# Nanobody mutations against a Bacillales lipocalin-like protein

Target, a lipocalin-like domain-containing protein from Bacillales: MSNLKEQLIGTWALVNYQDEDENGNIFYPLGKDATGFIMYNPDGYMSAQLMQQGRSAYVSGDLHTGTKDEMAEAAHGYVAYSGKYELDEENSTVYHTMEVSMNPT

Starting nanobody, numbered sequentially along the chain: DVQLVESGGGSVQAGGSLRLSCAASGRGYLVLYAAWFRQAPGKEREFVVAIIRNTGSASYADSVKGRFTISVDNAKDTVYLQMNSLKPEDTAVYYCAAEALRLDGLRIKEYWGLGTQVTVSS

In silico complex, binder last:
Amino acid sequence: MSNLKEQLIGTWALVNYQDEDENGNIFYPLGKDATGFIMYNPDGYMSAQLMQQGRSAYVSGDLHTGTKDEMAEAAHGYVAYSGKYELDEENSTVYHTMEVSMNPT
Amino acid sequence: DVQLVESGGGSVQAGGSLRLSCAASGRGYLVLYAAWFRQAPGKEREFVVAIIRNTGSASYADSVKGRFTISVDNAKDTVYLQMNSLKPEDTAVYYCAAEALRLDGLRIKEYWGLGTQVTVSS
Repeated sequence: MSNLKEQLIGTWALVNYQDEDENGNIFYPLGKDATGFIMYNPDGYMSAQLMQQGRSAYVSGDLHTGTKDEMAEAAHGYVAYSGKYELDEENSTVYHTMEVSMNPT
Repeated sequence: DVQLVESGGGSVQAGGSLRLSCAASGRGYLVLYAAWFRQAPGKEREFVVAIIRNTGSASYADSVKGRFTISVDNAKDTVYLQMNSLKPEDTAVYYCAAEALRLDGLRIKEYWGLGTQVTVSS
């Protein structure tokens, strides 16, 4: 393999997203079938899209015309943001800056 | 952490078939590629095949082309190696490897299984 940045460039597929509560029980923040990608470009930008499958489609069929409950369900099951990334080669760690995000934080 | 566990190894006569599985587990991670390597007694570990997880594009070592096929079951987070027309030269410990990005801390690391023995008798 080349340097770490060359190894990072590309589209990374989500394999699993589970966590553990304070009692040791396994739970799945985006469901057991979570899917998604993180993409790293050579220009220093990344994008992440992580999604719970099986979220209800909006009855209207229109991107902007969901009910309050439909939009809440859609947002609850999704993590999406993009921005610059920086690579710490010594620690094999990447840092993201959320410049645009579906998730207000 | 990410853990890879191989299974499906065993003994078979020349000309036979085996299917290896590599089951991945871990809390939160993404994968760029997965691969199989093998190591025969007294030899260096050698590349067998790799697959780009997202595209399904695979690259095989010349010694196994046409006989081995890698595949992925996304629903089960499992990578398979179908080995047909096995030869005594395929006798080795087979290791699964994957390059993973952990969501916790955004750390990149290559992970390896402990291996599964494949023995092909003439």

All structures and binding effects here are model predictions, and experiments might show otherwise.

## Trial 1

The nanobody received L to W at position 32 (CDR1) and I to K at position 108 (CDR3). Its L32 had rested on target W12, while I108 lay against the target's helical L4 and L8 and made a backbone hydrogen bond with S92.

This variant was predicted to bind much more weakly, with no reliable pose. Lysine may have put a charge against the leucines, or tryptophan may have crowded W12. The starting design remained the current lead.

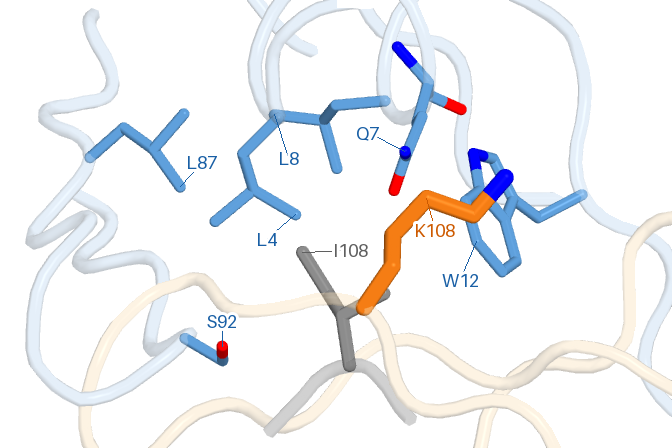
I to K at position 108 near target L4, L8 and S92, overlaid on the earlier pose, with the old side chain gray, the new one orange and target residues blue. Only one of the repeated predictions is pictured each time, with dashes for its possible hydrogen bonds; the text follows the consensus of the predictions, so the two can differ.

## Trial 2

The mutations were Y to G at position 29, L to K at position 101 and I to T at position 108. In CDR1, Y29 had packed and formed backbone hydrogen bonds with target V15 and N16. In CDR3, L101 had touched target W12 and Y40, and I108 the helix.

Predicted binding was far weaker, and the complex could not be modelled confidently. Each mutation removed nonpolar surface, so any could have contributed.

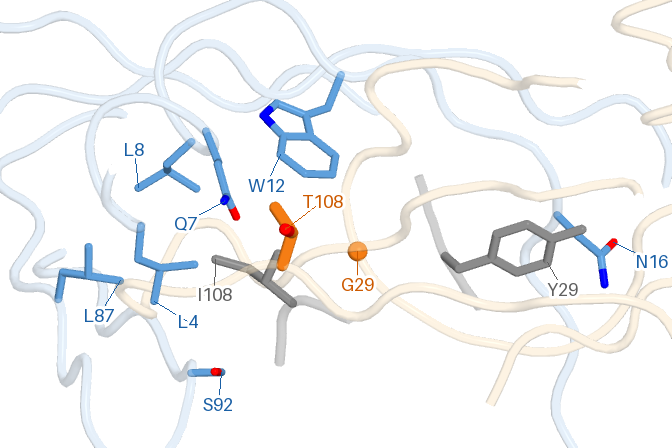
I to T at position 108 and Y to G at position 29, overlaid on the earlier pose near target L4, L8 and N16.

## Trial 3

This trial combined G to S at position 26, N to R at position 54 (CDR2) and I to V at position 108. The backbone of G26 had bonded to target N16, N54 had touched target T11 and F37, and I108 had covered the helical leucines.

The nanobody was predicted to bind far more weakly, and its placement was uncertain. Lost glycine flexibility, a bulky charge near target F37 and a shorter reach toward the helix were all possible causes.

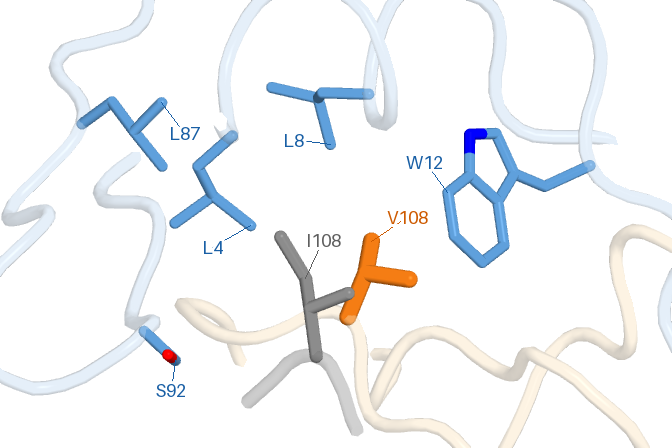
I to V at position 108, overlaid on the earlier pose near target L4, L8 and W12.

## Trial 4

G to S at position 26 was paired with L to V at position 30. In CDR1, G26 had bonded to target N16, and L30 had nestled among target W12, A13, L14, F37 and I38.

Much weaker binding was predicted, without a dependable pose. Valine, shorter and branched near the backbone, may have filled that hydrophobic patch poorly, although the serine could also have been responsible.

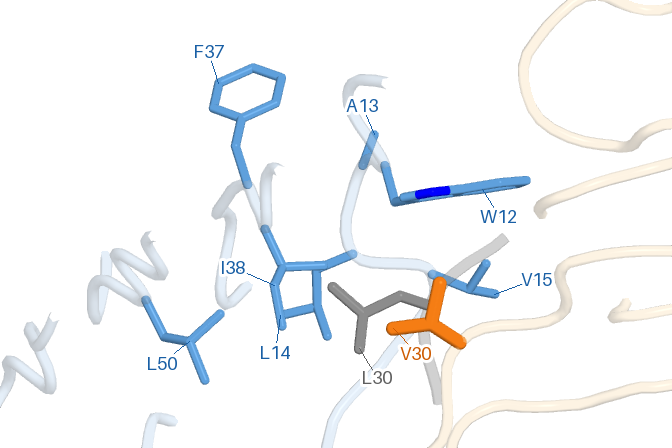
L to V at position 30 among target W12, L14, F37 and I38.

## Trial 5

The mutations were L to S at position 32, N to Y at position 54 and R to F at position 107. L32 had contacted target W12, and N54 target T11 and F37. R107, in CDR3, had only grazed target N91, S92 and T93.

This combination was predicted to bind more tightly and became the current lead. S32 still met target W12, Y54 added target A13 to its contacts, and F107 settled against target S92. The aromatic rings probably covered more surface, but no mutation could be credited individually.

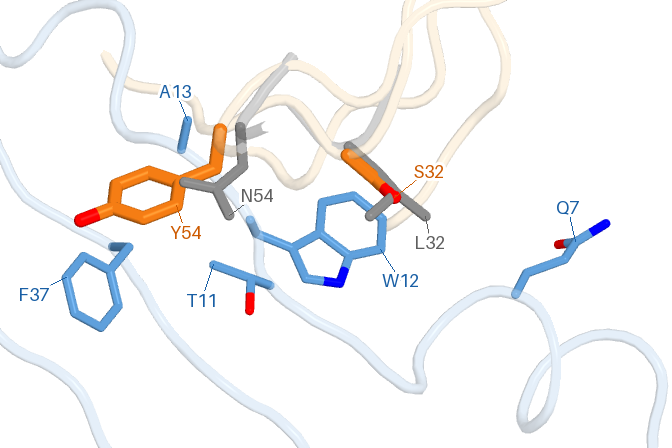
N to Y at position 54 and L to S at position 32 beside target T11, W12, A13 and F37.

## Trial 6

The current lead received S to L at position 32, R to T at position 53 and Y to N at position 54. S32 had touched target W12, R53 target A13, and Y54 target T11, A13 and F37.

Predicted binding weakened sharply, leaving no trustworthy pose. Two mutations restored starting residues, so simple incompatibility seemed unlikely for those. Shortening both CDR2 side chains may have removed too much support around target A13.

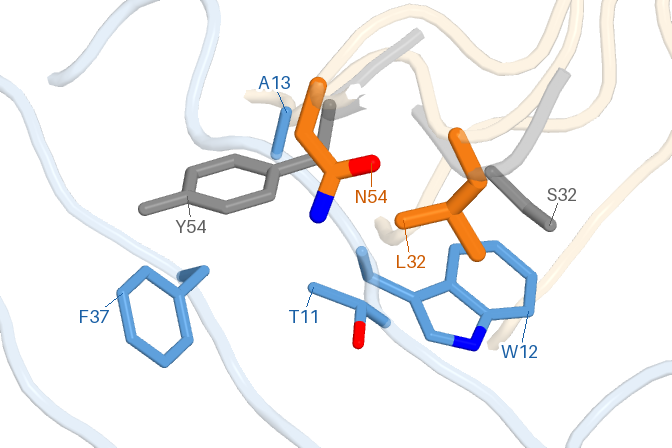
Y to N at position 54 and S to L at position 32, overlaid on the earlier pose near target W12, A13 and F37.

## Trial 7

V to T at position 31 accompanied Y to F at position 54 and A to D at position 100. V31 had made a backbone bond with target A13 and leaned on V15. Y54 had covered target T11, A13 and F37, while A100 just brushed target W12.

The variant was predicted to bind much more weakly and had no clear placement. Phenylalanine kept the ring, so the added polarity beside target V15 and W12 seemed the likelier cost.

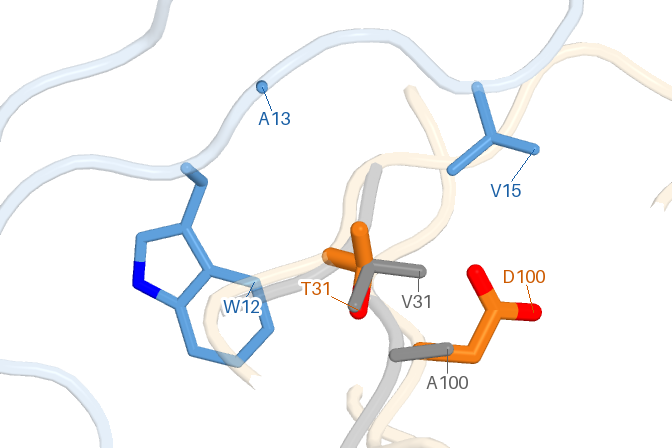
V to T at position 31 and A to D at position 100 near target W12, A13 and V15.

## Trial 8

This trial made S to D at position 32 and I to T at position 108. S32 had lain against target W12. I108 had packed with target L4, L8 and V94 and bonded to the backbone of S92.

Binding was predicted to be far weaker. D32 still touched target W12, but T108 held no stable contact. CDR3 slipped: G105 took over the backbone bond to target V94 from L106, and F107 reached target L4. Lost helix packing was a plausible cause, as was the charge beside W12.

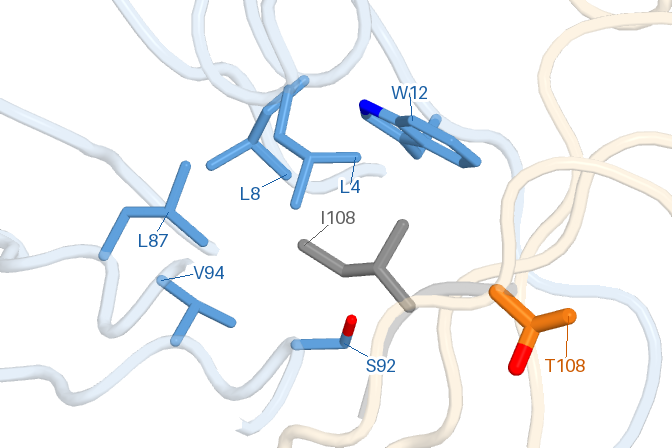
I to T at position 108 near target L4, L8, S92 and V94.

## Trial 9

The mutations were V to I at position 31, L to M at position 101 and L to S at position 106. V31 had engaged target A13 and V15, and L101 target W12 and Y40. L106 had paired its backbone with target V94 and packed against V94 and H96.

The result was predicted to bind much more weakly. I31 and M101 preserved their contacts, whereas S106 only skimmed target S92 and T93. Nanobody I108 gained target W12, and L30 lost target F37. Losing the grip on V94 was the most evident explanation.

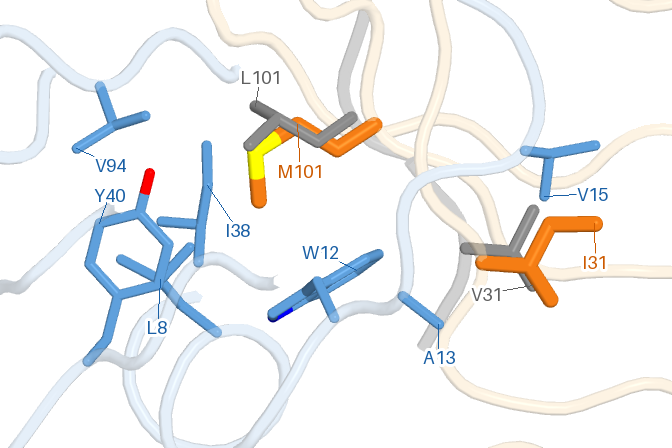
L to M at position 101 and V to I at position 31 near target W12, A13, V15 and Y40.

## Trial 10

Y to S at position 29 joined L to I at position 30 and Y to N at position 54. Y29 had run along target V15 and N16, L30 had filled the patch around target L14, and Y54 had reached target T11, A13 and F37.

A large weakening of binding was predicted, and no convincing pose emerged. Removing two rings while reshaping position 30 probably disturbed packing along the target strand.

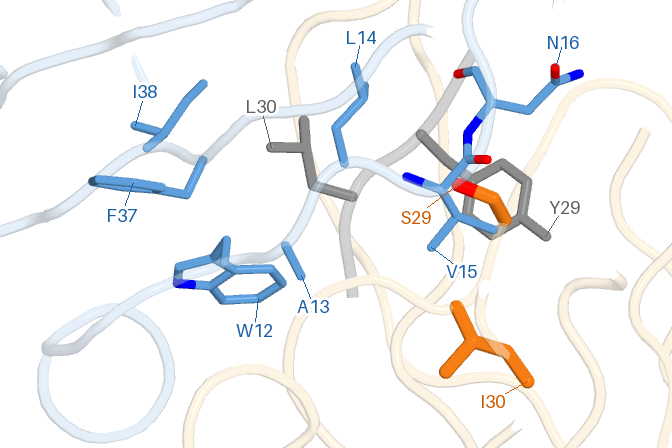
L to I at position 30 and Y to S at position 29, overlaid on the earlier pose near target L14, V15, N16 and I38.

## Trial 11

The nanobody received G to N at position 28, G to P at position 105 and F to P at position 107. G28 had lightly touched target N16 and Y17, G105 had grazed target T93, and F107 had rested on target S92.

It was predicted to bind more weakly. N28 formed hydrogen bonds with target N16 and Q18, but nanobody R27 lost its own to those residues. P105 only brushed target S92 and P107 made no lasting contact, although L101 and L106 gained some. The new CDR1 bonds apparently just replaced old ones, and the prolines may have constrained CDR3 unfavorably.

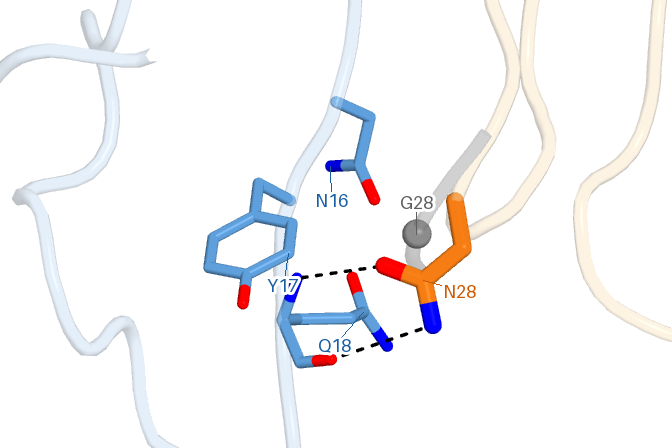
G to N at position 28 beside target N16, Y17 and Q18.

## Trial 12

Y to I at position 54 was combined with I to P at position 108. Y54 had contacted target T11, A13 and F37. I108 had packed with target L4, L8 and V94 and bonded to the S92 backbone.

Tighter binding was predicted, making this the current lead. I54 retained target T11 and F37, while P108 sat against target Q7, L8 and W12. CDR3 shifted along the target strand: G105 replaced L106 in bonding to V94, and F107 bonded to S92 and reached L4. L101 gained target L8, while framework D77 left target V15.

Trial 8 had shown a similar shift with poor predicted binding, so the shift alone was insufficient. Proline may have helped by stiffening the loop while keeping contact with the helix, though its effect was not separated from that of I54.

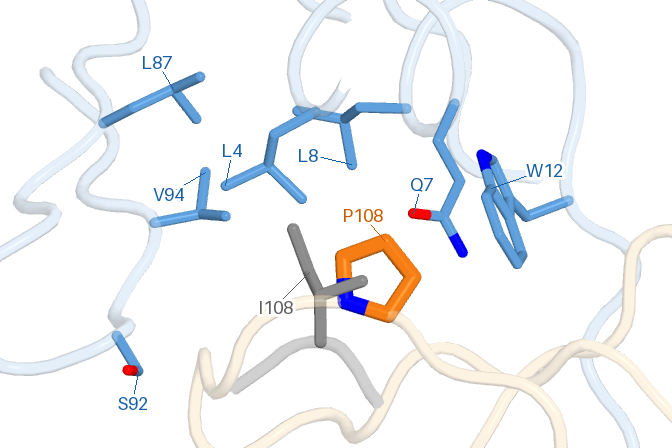
I to P at position 108 near target Q7, L8 and W12.

## Trial 13

The mutations were L to D at position 30 and L to V at position 103. L30 had packed with target W12, A13, L14 and I38, and L103, in CDR3, with target Y17.

This pair was predicted to bind far more weakly, with no credible pose. Burying aspartate in a hydrophobic patch was probably costly, and valine may have fallen short of Y17.

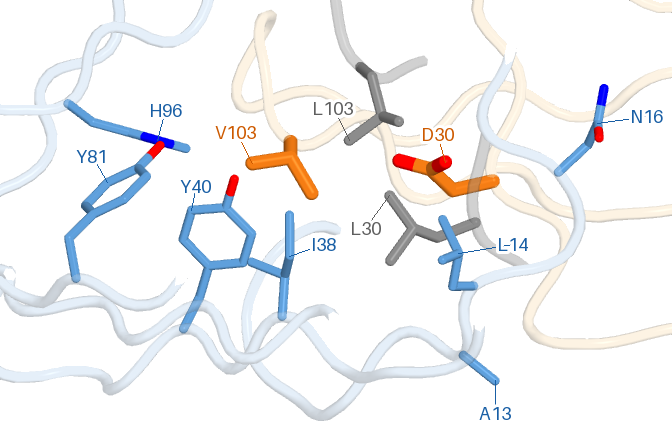
L to D at position 30 and L to V at position 103, overlaid on the earlier pose near target A13, L14, I38 and Y40.

## Trial 14

L to I at position 30 came with S to T at position 32. Both original residues had touched target W12, and L30 had also contacted target A13, L14 and I38.

Although these mutations were conservative, predicted binding was much weaker and the pose unresolved. Both added branching next to the backbone, suggesting that shape mattered here as well as hydrophobicity.

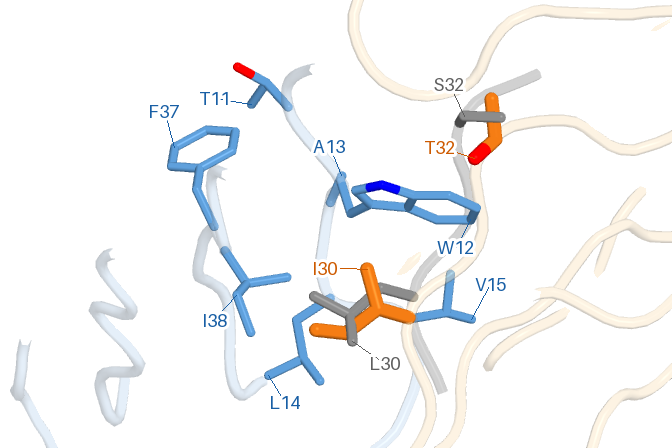
L to I at position 30 and S to T at position 32 near target W12, L14 and I38.

## Trial 15

This trial made S to I at position 32 and F to R at position 107. S32 had touched target W12. F107 had lain among target L4, L87, D88, E89, S92, T93 and V94, with a backbone bond to S92.

The variant was predicted to bind much more weakly and lacked a reliable placement. Arginine may have replaced the ring poorly despite the nearby acids, or branched isoleucine may have fitted badly beside W12.

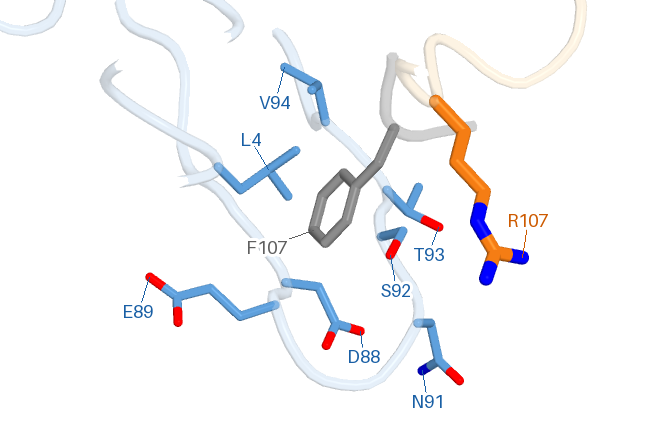
F to R at position 107 near target L4, D88, E89 and V94.

## Trial 16

The mutations were S to L at position 32, E to R at position 99 and F to K at position 107. S32 had touched target W12. E99, in CDR3, had hydrogen-bonded to target Q7 and packed with Q7 and W12. F107 had spanned target L4 and the L87 to V94 region.

Predicted binding was about unchanged, and the current lead stayed. L32 contacted target G10 and W12, R99 kept the packing without the hydrogen bond, and K107 packed only against target T93. Nanobody L106 regained the V94 bond from G105, R53 and D77 recovered contacts, and L101 lost target L8. These gains may have offset the losses, indicating that the ring at 107 was not indispensable.

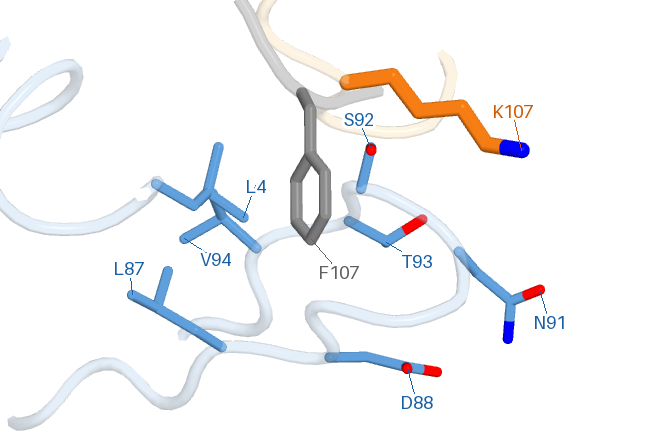
F to K at position 107 near target L4, S92, T93 and V94.

## The best design and what the predictions favor

The design from trial 12 was best overall: DVQLVESGGGSVQAGGSLRLSCAASGRGYLVSYAAWFRQAPGKEREFVVAIIRITGSASYADSVKGRFTISVDNAKDTVYLQMNSLKPEDTAVYYCAAEALRLDGLFPKEYWGLGTQVTVSS

It carried L to S at position 32, N to I at position 54, R to F at position 107 and I to P at position 108. It was predicted to bind far more tightly than the start, with a confidently modelled interface.

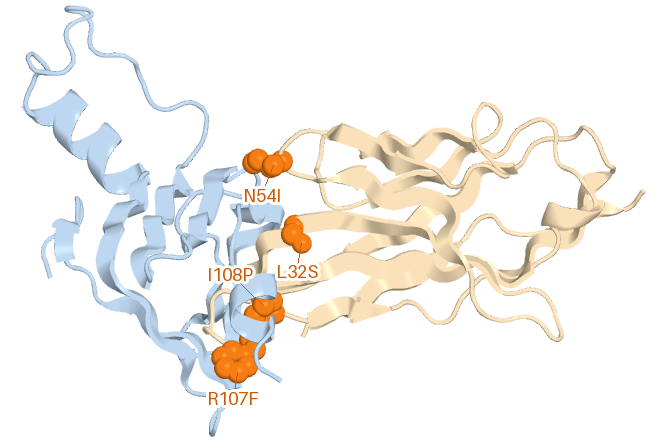
The final complex, with the target pale blue, the nanobody pale orange and side chains differing from the start as orange spheres.

Because mutations always came in groups, individual preferences remain inferences. The predictions favor keeping CDR1 paired with the target strand from A13 to Q18 through nanobody G26, R27, Y29 and V31, with R27 also forming a salt bridge to target E20. They favor leucine at position 30, since every variant replacing it had much weaker predicted binding. Serine or leucine suited position 32, and isoleucine or tyrosine suited position 54 against target T11 and F37.

In CDR3, the predictions favor nonpolar side chains at 101 and 103, against target W12, Y40 and Y17, and a backbone bond to target V94. The best arrangement put phenylalanine at 107 beside target L4 and proline at 108 against target L8 and W12. They argue against shortening, branching or charging position 30, branching near the backbone at 32, shrinking Y29, and placing lysine or threonine at 108.